# Nanobody variants against a bacterial DUF3791 domain-containing protein

Target sequence: MDGEVLEKVYQERLEERIIAYLAQVRKCSLEEAMDLYYQSKLADKIHEGVEGIQYLDYKVLVQILEETELSAKHS

Starting nanobody sequence: EVQLVESGGGLVQPGGSLTLSCAASGFAVSDLGNAWYRQAPGKKRELVAFIIRRGTADYMDSVKGRFTISRDNAKNSVYLQMNSLRAEDTAVYYCAALLGGDLDFSWGQGTLVTVSS

Predicted structure:
């Protein structure tokens, strides 16, 4: 399996974990979490592999998303 | 006006330790995510350590257990404690700050760390 295929599989698994954890943290549906994530600039940067941030732990990435792009739950 | 200035690089023997400092101005280090990156000659810049605004840190596997990122809010500075240094750690080390909702990084000028006997 070449490295490009392995990287795509890695990113898909990462995104699944991000979405599931984001839904848990924000106490929203998976559909809502998916919309929040795929609208984010973080998702674009992970997909492009910008500055290697896709190798950070998925829980850390969700915390980054919340600290930079998402408002508090009551917003 | 955002500025990051690294210091503390130098020549160190394998197995040695070194502390890198990053002085920030134009923002408070507590308000943003901060990171250390490194770039070896002929290689791409790579993430080493990241600390989020709330203080949780993460590390790449190659440095986990040997390096520690930390912040001192009173000095408005970020640190990288490097222990058990290896030849493979030789690189220019860059301090970075993750700016706001655009997820853009601001970078320092870099500080050279050479690990050689």
């Amino acid at each position: 399996m070449d490295g490009e295929v392995l990287e795509k599989v890695y990113q898909e698994r990462l995104e699944e974990r991000i979405i599931a954890y984001l839904a848990q943290v924000r106490k929203c549906s998976l559909e809502e979490a998916m919309d929040l994530y795929y609208q984010s600039k973080l998702a674009d940067k992970i997909h492009e592999g910008v500055e290697g941030i896709q190798y950070l732990d998925y829980k850390v990435l969700v915390q980054i998303l919340e600290e930079t792009e998402l408002s508090a739950k009551h917003s | 006006e955002v500025q990051l200035v690294e210091s503390g690089g130098g020549l160190v023997q394998p197995g040695g330790s070194l502390t890198l400092s990053c002085a920030a101005s134009g923002f408070a280090v507590s308000d943003l995510g901060n990171a250390w990156y490194r770039q070896a000659p002929g290689k791409k810049r790579e993430l080493v350590a990241f600390i989020i605004r709330r203080g949780t840190a993460d590390y790449m596997d190659s440095v986990k257990g040997r390096f520690t990122i930390s912040r001192d809010n009173a000095k408005n500075s970020v640190y990288l404690q490097m222990n058990s240094l290896r030849a493979e750690d030789t690189a220019v080390y860059y301090c970075a700050a993750l700016l706001g909702g655009d997820l853009d990084f601001s970078w320092g000028q870099g500080t050279l760390v050479t690990v050689s006997s």

All structures and binding effects described here are predicted by computation, not measured in a laboratory.

## The CDR2 loop at target E67

The first variant changes R to N at position 53 of the binder (numbered sequentially, not by an antibody scheme). R53 rests against target E67 and makes two hydrogen bonds involving backbone atoms with it. The mutation is computed to be unfavorable. N53 still hydrogen-bonds to E67 but loses the packing and the bond from its own backbone. New contacts elsewhere, including one from binder T56 to target Q63, apparently do not compensate.

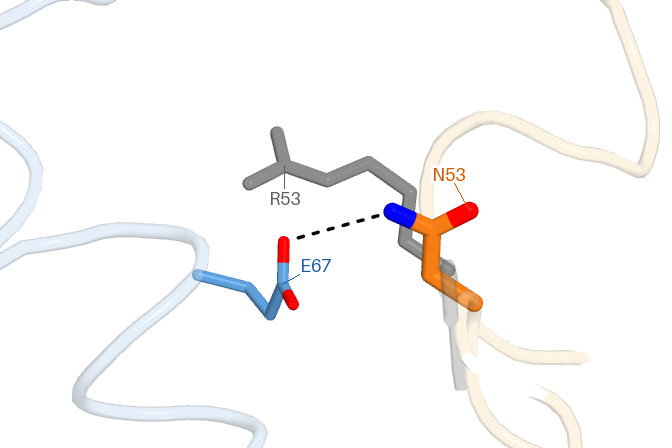
R to N at position 53 beside target E67, with the old side chain in gray, the new one in orange and target residues in blue. Throughout, dashed lines are the polar contacts of just the one model drawn; the description keeps to bonds found in a majority of the models.

The parent sequence, meaning the best design so far, is still the starting one. Changing its R to L at position 53 puts a purely nonpolar side chain next to target E67. This variant is a poorer predicted binder. It has no reliable modelled pose, but leucine and asparagine both branch near the backbone, a shape that may fit badly here.

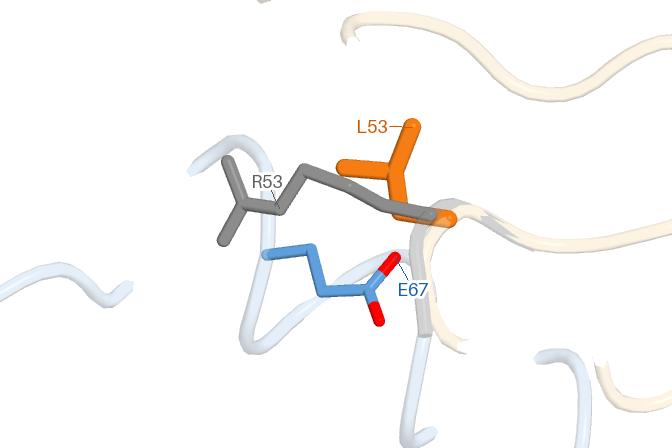
R to L at position 53, with target E67.

## CDR3 and CDR2 around target E51, K41 and I64

In CDR3, binder F105 lies against E51 and I53 of the target. Mutating F to H at position 105 gives a far poorer predicted binder, which cannot be placed on the target with confidence. Histidine keeps a flat ring but is smaller and more polar, so it probably covers the nonpolar atoms of this patch less well.

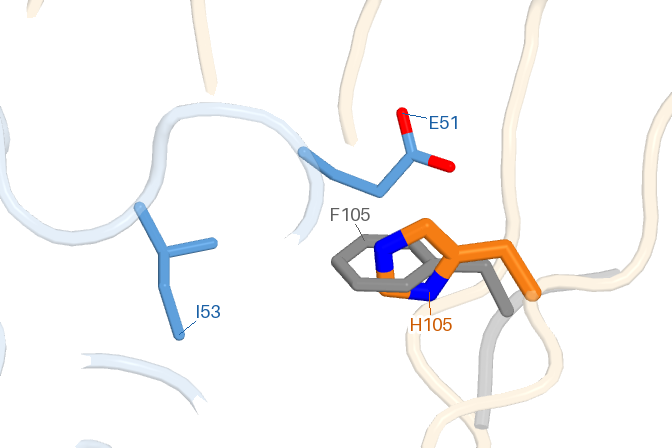
F to H at position 105, overlaid on the parent's pose near target E51 and I53.

Binder D102 forms a salt bridge, a pairing of opposite charges, with K41 on a target helix. The mutation of D to W at position 102 is computed to be strongly unfavorable. No dependable pose emerges. Tryptophan removes the charge, and its large double ring may also be more than this part of CDR3 can accommodate.

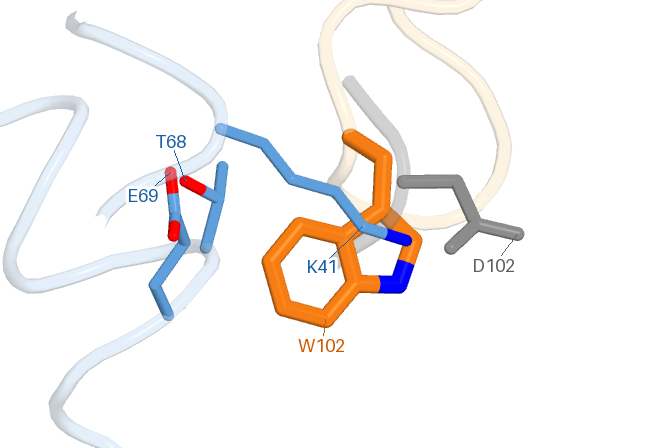
D to W at position 102, with target K41, T68 and E69.

The next variant changes I to F at position 52, where CDR2 nestles against Q63, I64 and E67 of a target helix. It is a much poorer predicted binder, and its placement is uncertain. Both side chains are hydrophobic, so shape is the likelier problem: a rigid ring may not fit where the compact isoleucine does.

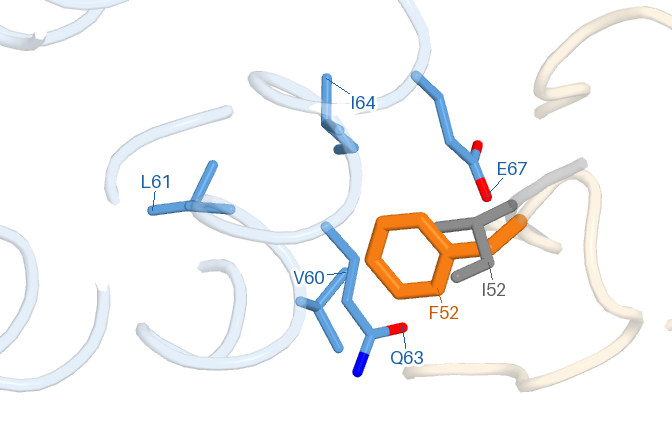
I to F at position 52, overlaid on the parent's pose near target Q63, I64 and E67.

Changing F to M at position 105 replaces the ring that covers target E51 and I53 with a flexible nonpolar chain. The result is computed to be unfavorable. M105 only grazes I53, and binder L103 loses its contact with target K41. Hydrophobicity alone seems insufficient without the broad face of phenylalanine.

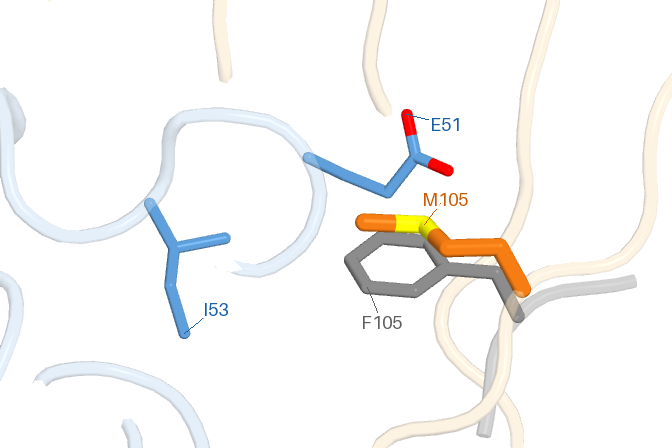
F to M at position 105, with target E51 and I53.

## CDR2 along target Q63 and E67

Mutating R to G at position 53 removes the side chain that leans on target E67. The change is computed to be about neutral, and the parent sequence stays as it is. G53 makes little contact with the target, while binder F50 gains packing against target V60 and binder T56 hydrogen-bonds to target Q63. Arginine's charge therefore looks dispensable. Those two contacts also appear with asparagine, so they cannot by themselves explain why glycine is tolerated.

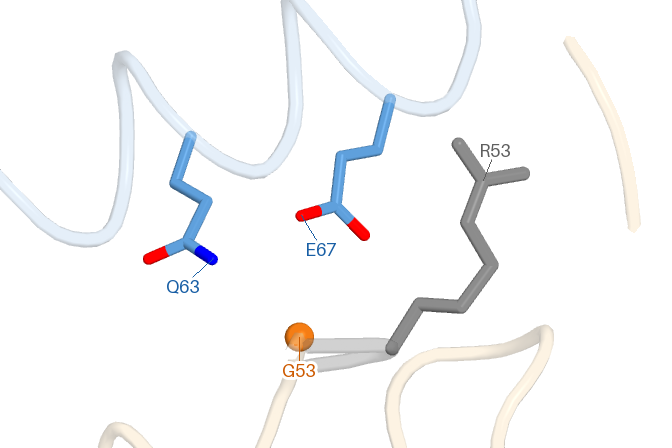
R to G at position 53, with target Q63 and E67.

Another variant changes R to M at position 53, offering target E67 a long side chain with no charge. This is a better predicted binder and becomes the parent sequence. M53 keeps both the hydrogen bond from its own backbone to E67 and the packing against that residue. A slender, unbranched chain may lie along the helix more comfortably than leucine or asparagine, and without the cost of drawing arginine's charged tip away from water.

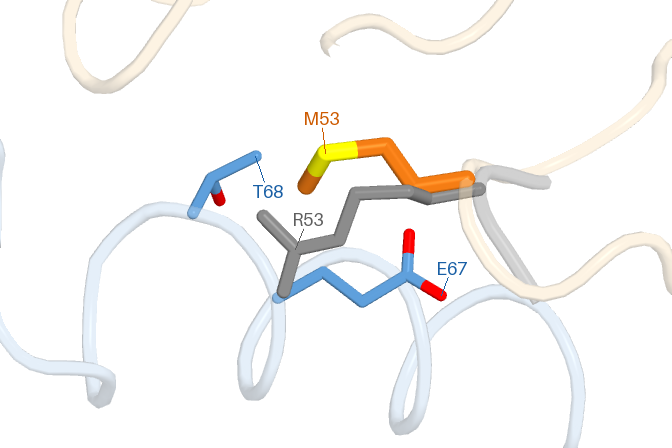
R to M at position 53, with target E67 and T68.

## CDR2 and CDR3 from target L56 to K41

Two mutations now come together: D to S at position 58 and G to L at position 100. Binder D58 touches target L56 and V60 and hydrogen-bonds to the backbone of target D57, whereas binder G100 only brushes target T68. The pair is computed to be strongly unfavorable and yields no trustworthy pose. Serine may be too short for the hydrogen bond, or leucine may crowd CDR3, but the effects cannot be separated.

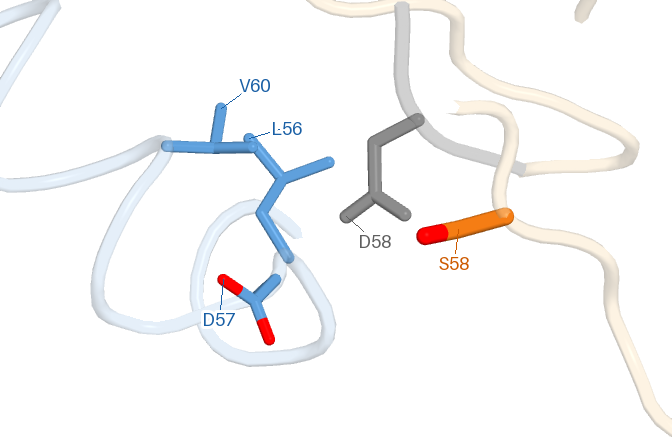
D to S at position 58, with target L56, D57 and V60.

Changing D to G at position 102 deletes the side chain that pairs with target K41. The variant is a poorer predicted binder. G102 has only faint contacts, binder L103 loses its packing against K41, and binder I52 loses target I64 and E67. Other contacts form, such as binder L98 with target T68. Glycine's flexibility may let the loop shift and unsettle the wider interface.

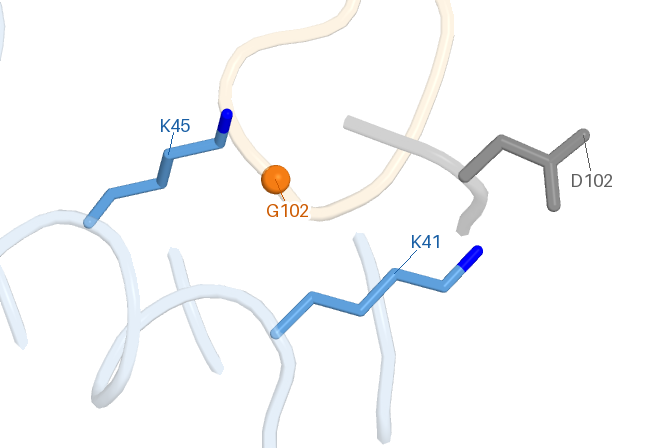
D to G at position 102 near target K41 and K45, with the parent overlaid on the variant's pose.

Back in CDR2, I to H at position 52 puts a polar ring where isoleucine meets target Q63, I64 and E67. This mutation is computed to be highly unfavorable, leaving no well-defined complex. Together with the phenylalanine result, it suggests that rings fit poorly against this stretch of helix, whatever their polarity.

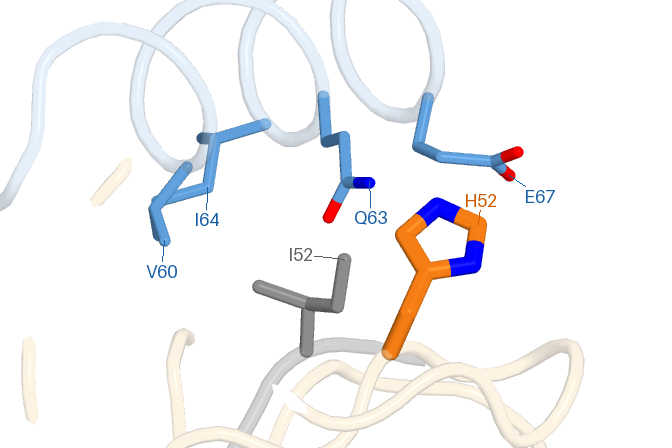
I to H at position 52, with target V60, Q63, I64 and E67.

With D to T at position 102, a small neutral residue replaces the salt-bridge partner of target K41. The mutation is computed to be favorable, so T102 joins M53 in the parent sequence. Threonine itself hardly reaches target K41 or K45, but the backbone of binder G101 now hydrogen-bonds to K41, while binder M60 loses contact with target L56. The salt bridge is evidently not essential in the model. A compact side chain may instead help by shaping the loop in a way glycine cannot.

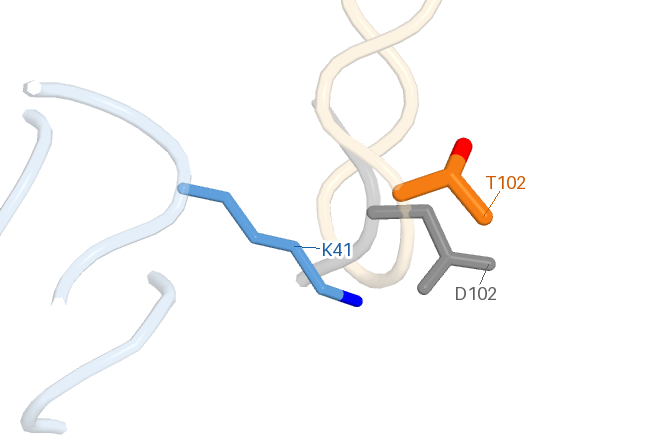
D to T at position 102, with target K41.

## The target helices bearing Q63 and K45

The mutation of I to H at position 52 recurs in this new parent sequence, where isoleucine contacts target Q63 and I64. Again the variant is a far poorer predicted binder with no reliable pose. The change in CDR3 does not appear to relax what CDR2 needs at this position.

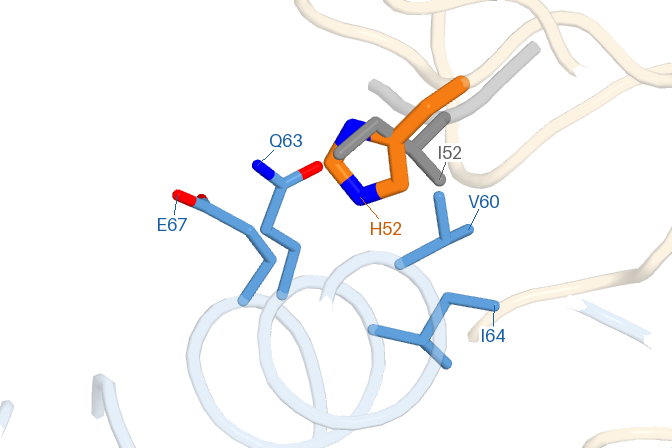
I to H at position 52 in the T102 background, with target V60, Q63, I64 and E67.

Binder M53 lies against target E67 and bonds to it through the backbone. Changing M to T at position 53 is computed to be unfavorable. T53 keeps both interactions and even adds a hydrogen bond to E67, so the contacts do not explain the result. It is, however, consistent with a preference against side chains that branch close to the backbone.

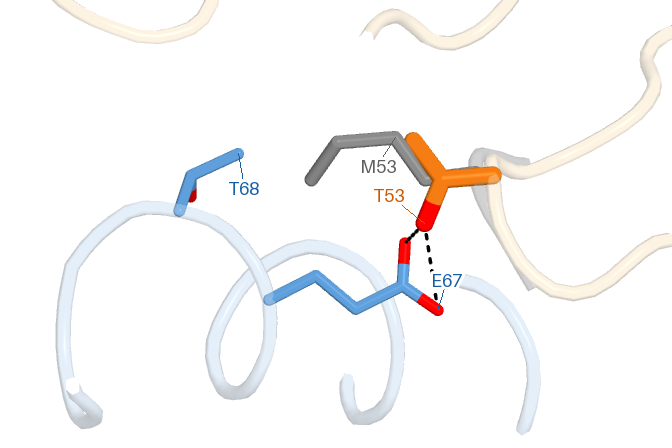
M to T at position 53, with target E67 and T68.

Mutating T to E at position 102 returns a negative charge to a site in light contact with target K41 and K45. The outcome is a poorer predicted binder. E102 only skims the two lysines and forms no salt bridge. Its extra length may suit the loop less well, and an opposite charge nearby does not guarantee a pairing.

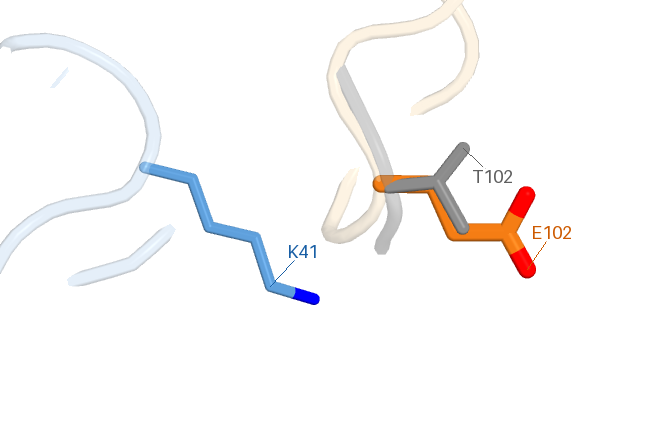
T to E at position 102, with target K41.

Binder L103 is surrounded by target K41, L42, K45, T68 and E69, bridging two helical stretches. The mutation of L to S at position 103 is computed to be strongly unfavorable, and the complex can no longer be modelled with confidence. Small, polar serine probably cannot fill the space lined by L42 and the nonpolar stems of the lysines.

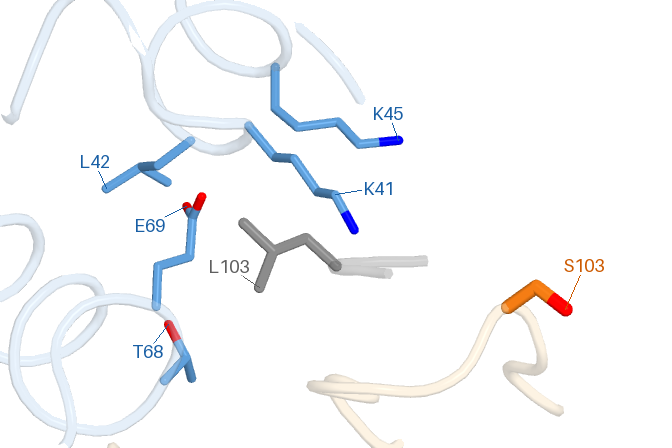
L to S at position 103, overlaid on the parent's pose among target K41, L42, K45, T68 and E69.

## The target's E51 to D57 stretch and its K41 helix

One variant combines G to Q at position 101 with F to E at position 105. In the parent sequence, the G101 backbone bonds to target K41, and F105 covers target E51 and I53. The combination is a much poorer predicted binder, without a dependable pose. Losing the ring and placing a negative charge beside E51 is a plausible cause, although glutamine may also contribute.

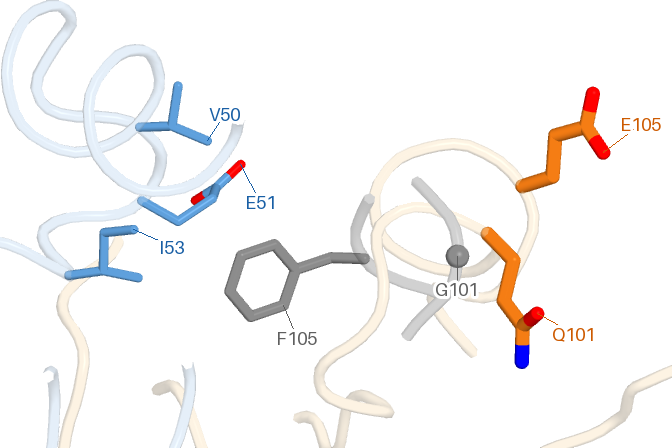
F to E at position 105 and G to Q at position 101, overlaid on the parent's pose with target V50, E51 and I53.

Changing D to L at position 58 alters the residue that touches target L56 and V60 and bonds to the backbone of target D57. This is computed to be highly unfavorable, and the binder's placement is uncertain. Leucine might seem a match for those nonpolar neighbors, but its side chain cannot hydrogen-bond, which suggests that the polar link matters.

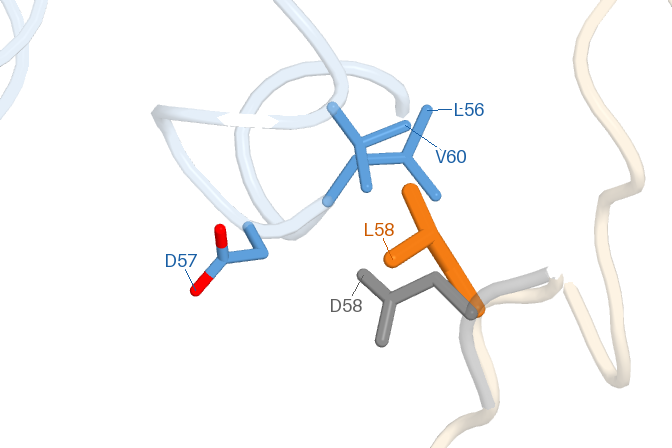
D to L at position 58, overlaid on the parent's pose near target L56, D57 and V60.

Another variant pairs N to M at position 34 with G to D at position 101. Binder N34, in CDR1, has no persistent target contact, while G101 bonds through its backbone to target K41. The variant is a better predicted binder, and both mutations are kept. M34 likewise makes no lasting contact and D101 retains the backbone bond, so these contacts leave the gain unexplained. Aspartate may complement the nearby target lysines, or methionine may support the binder's loops, but neither can be credited alone.

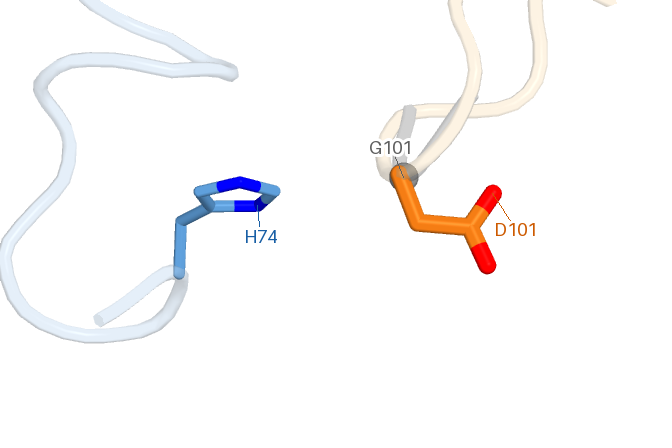
G to D at position 101, with target H74.

## The interface as a whole

The best design carries M34, M53, D101 and T102. It is a far better predicted binder than the starting nanobody, and its interface is modelled with confidence.

Final sequence: EVQLVESGGGLVQPGGSLTLSCAASGFAVSDLGMAWYRQAPGKKRELVAFIIMRGTADYMDSVKGRFTISRDNAKNSVYLQMNSLRAEDTAVYYCAALLGDTLDFSWGQGTLVTVSS

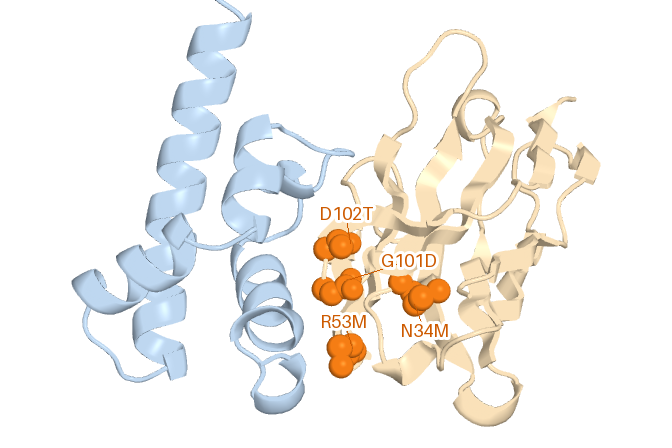
The final complex, with the target in pale blue, the binder in pale orange and side chains that differ from the start as orange spheres.

The predictions favor a binder with closely fitted nonpolar side chains at three positions: isoleucine at 52 against the target helix bearing Q63 and E67, leucine at 103 among target K41, L42, K45 and T68, and phenylalanine at 105 against target E51. They also favor aspartate at binder position 58, where it can hydrogen-bond to the backbone of target D57. Other contacts support these in the model, though no variant tests them: binder Y37, R45 and W107 surround target E51, binder L47, F50 and M60 cover target L56, and binder D104 pairs with target K45.

Around these anchors, the predictions prefer long, unbranched methionine at binder position 53 and compact threonine at 102, with backbone hydrogen bonds from positions 53 and 101 reaching target E67 and K41. Binder M34 and D101 are supported only as a pair. The models disfavor rings at 52, side chains that branch near the backbone at 53, leucine at 58, glycine or a long or bulky residue at 102, a small polar residue at 103, and polar or flexible substitutes for the ring at 105.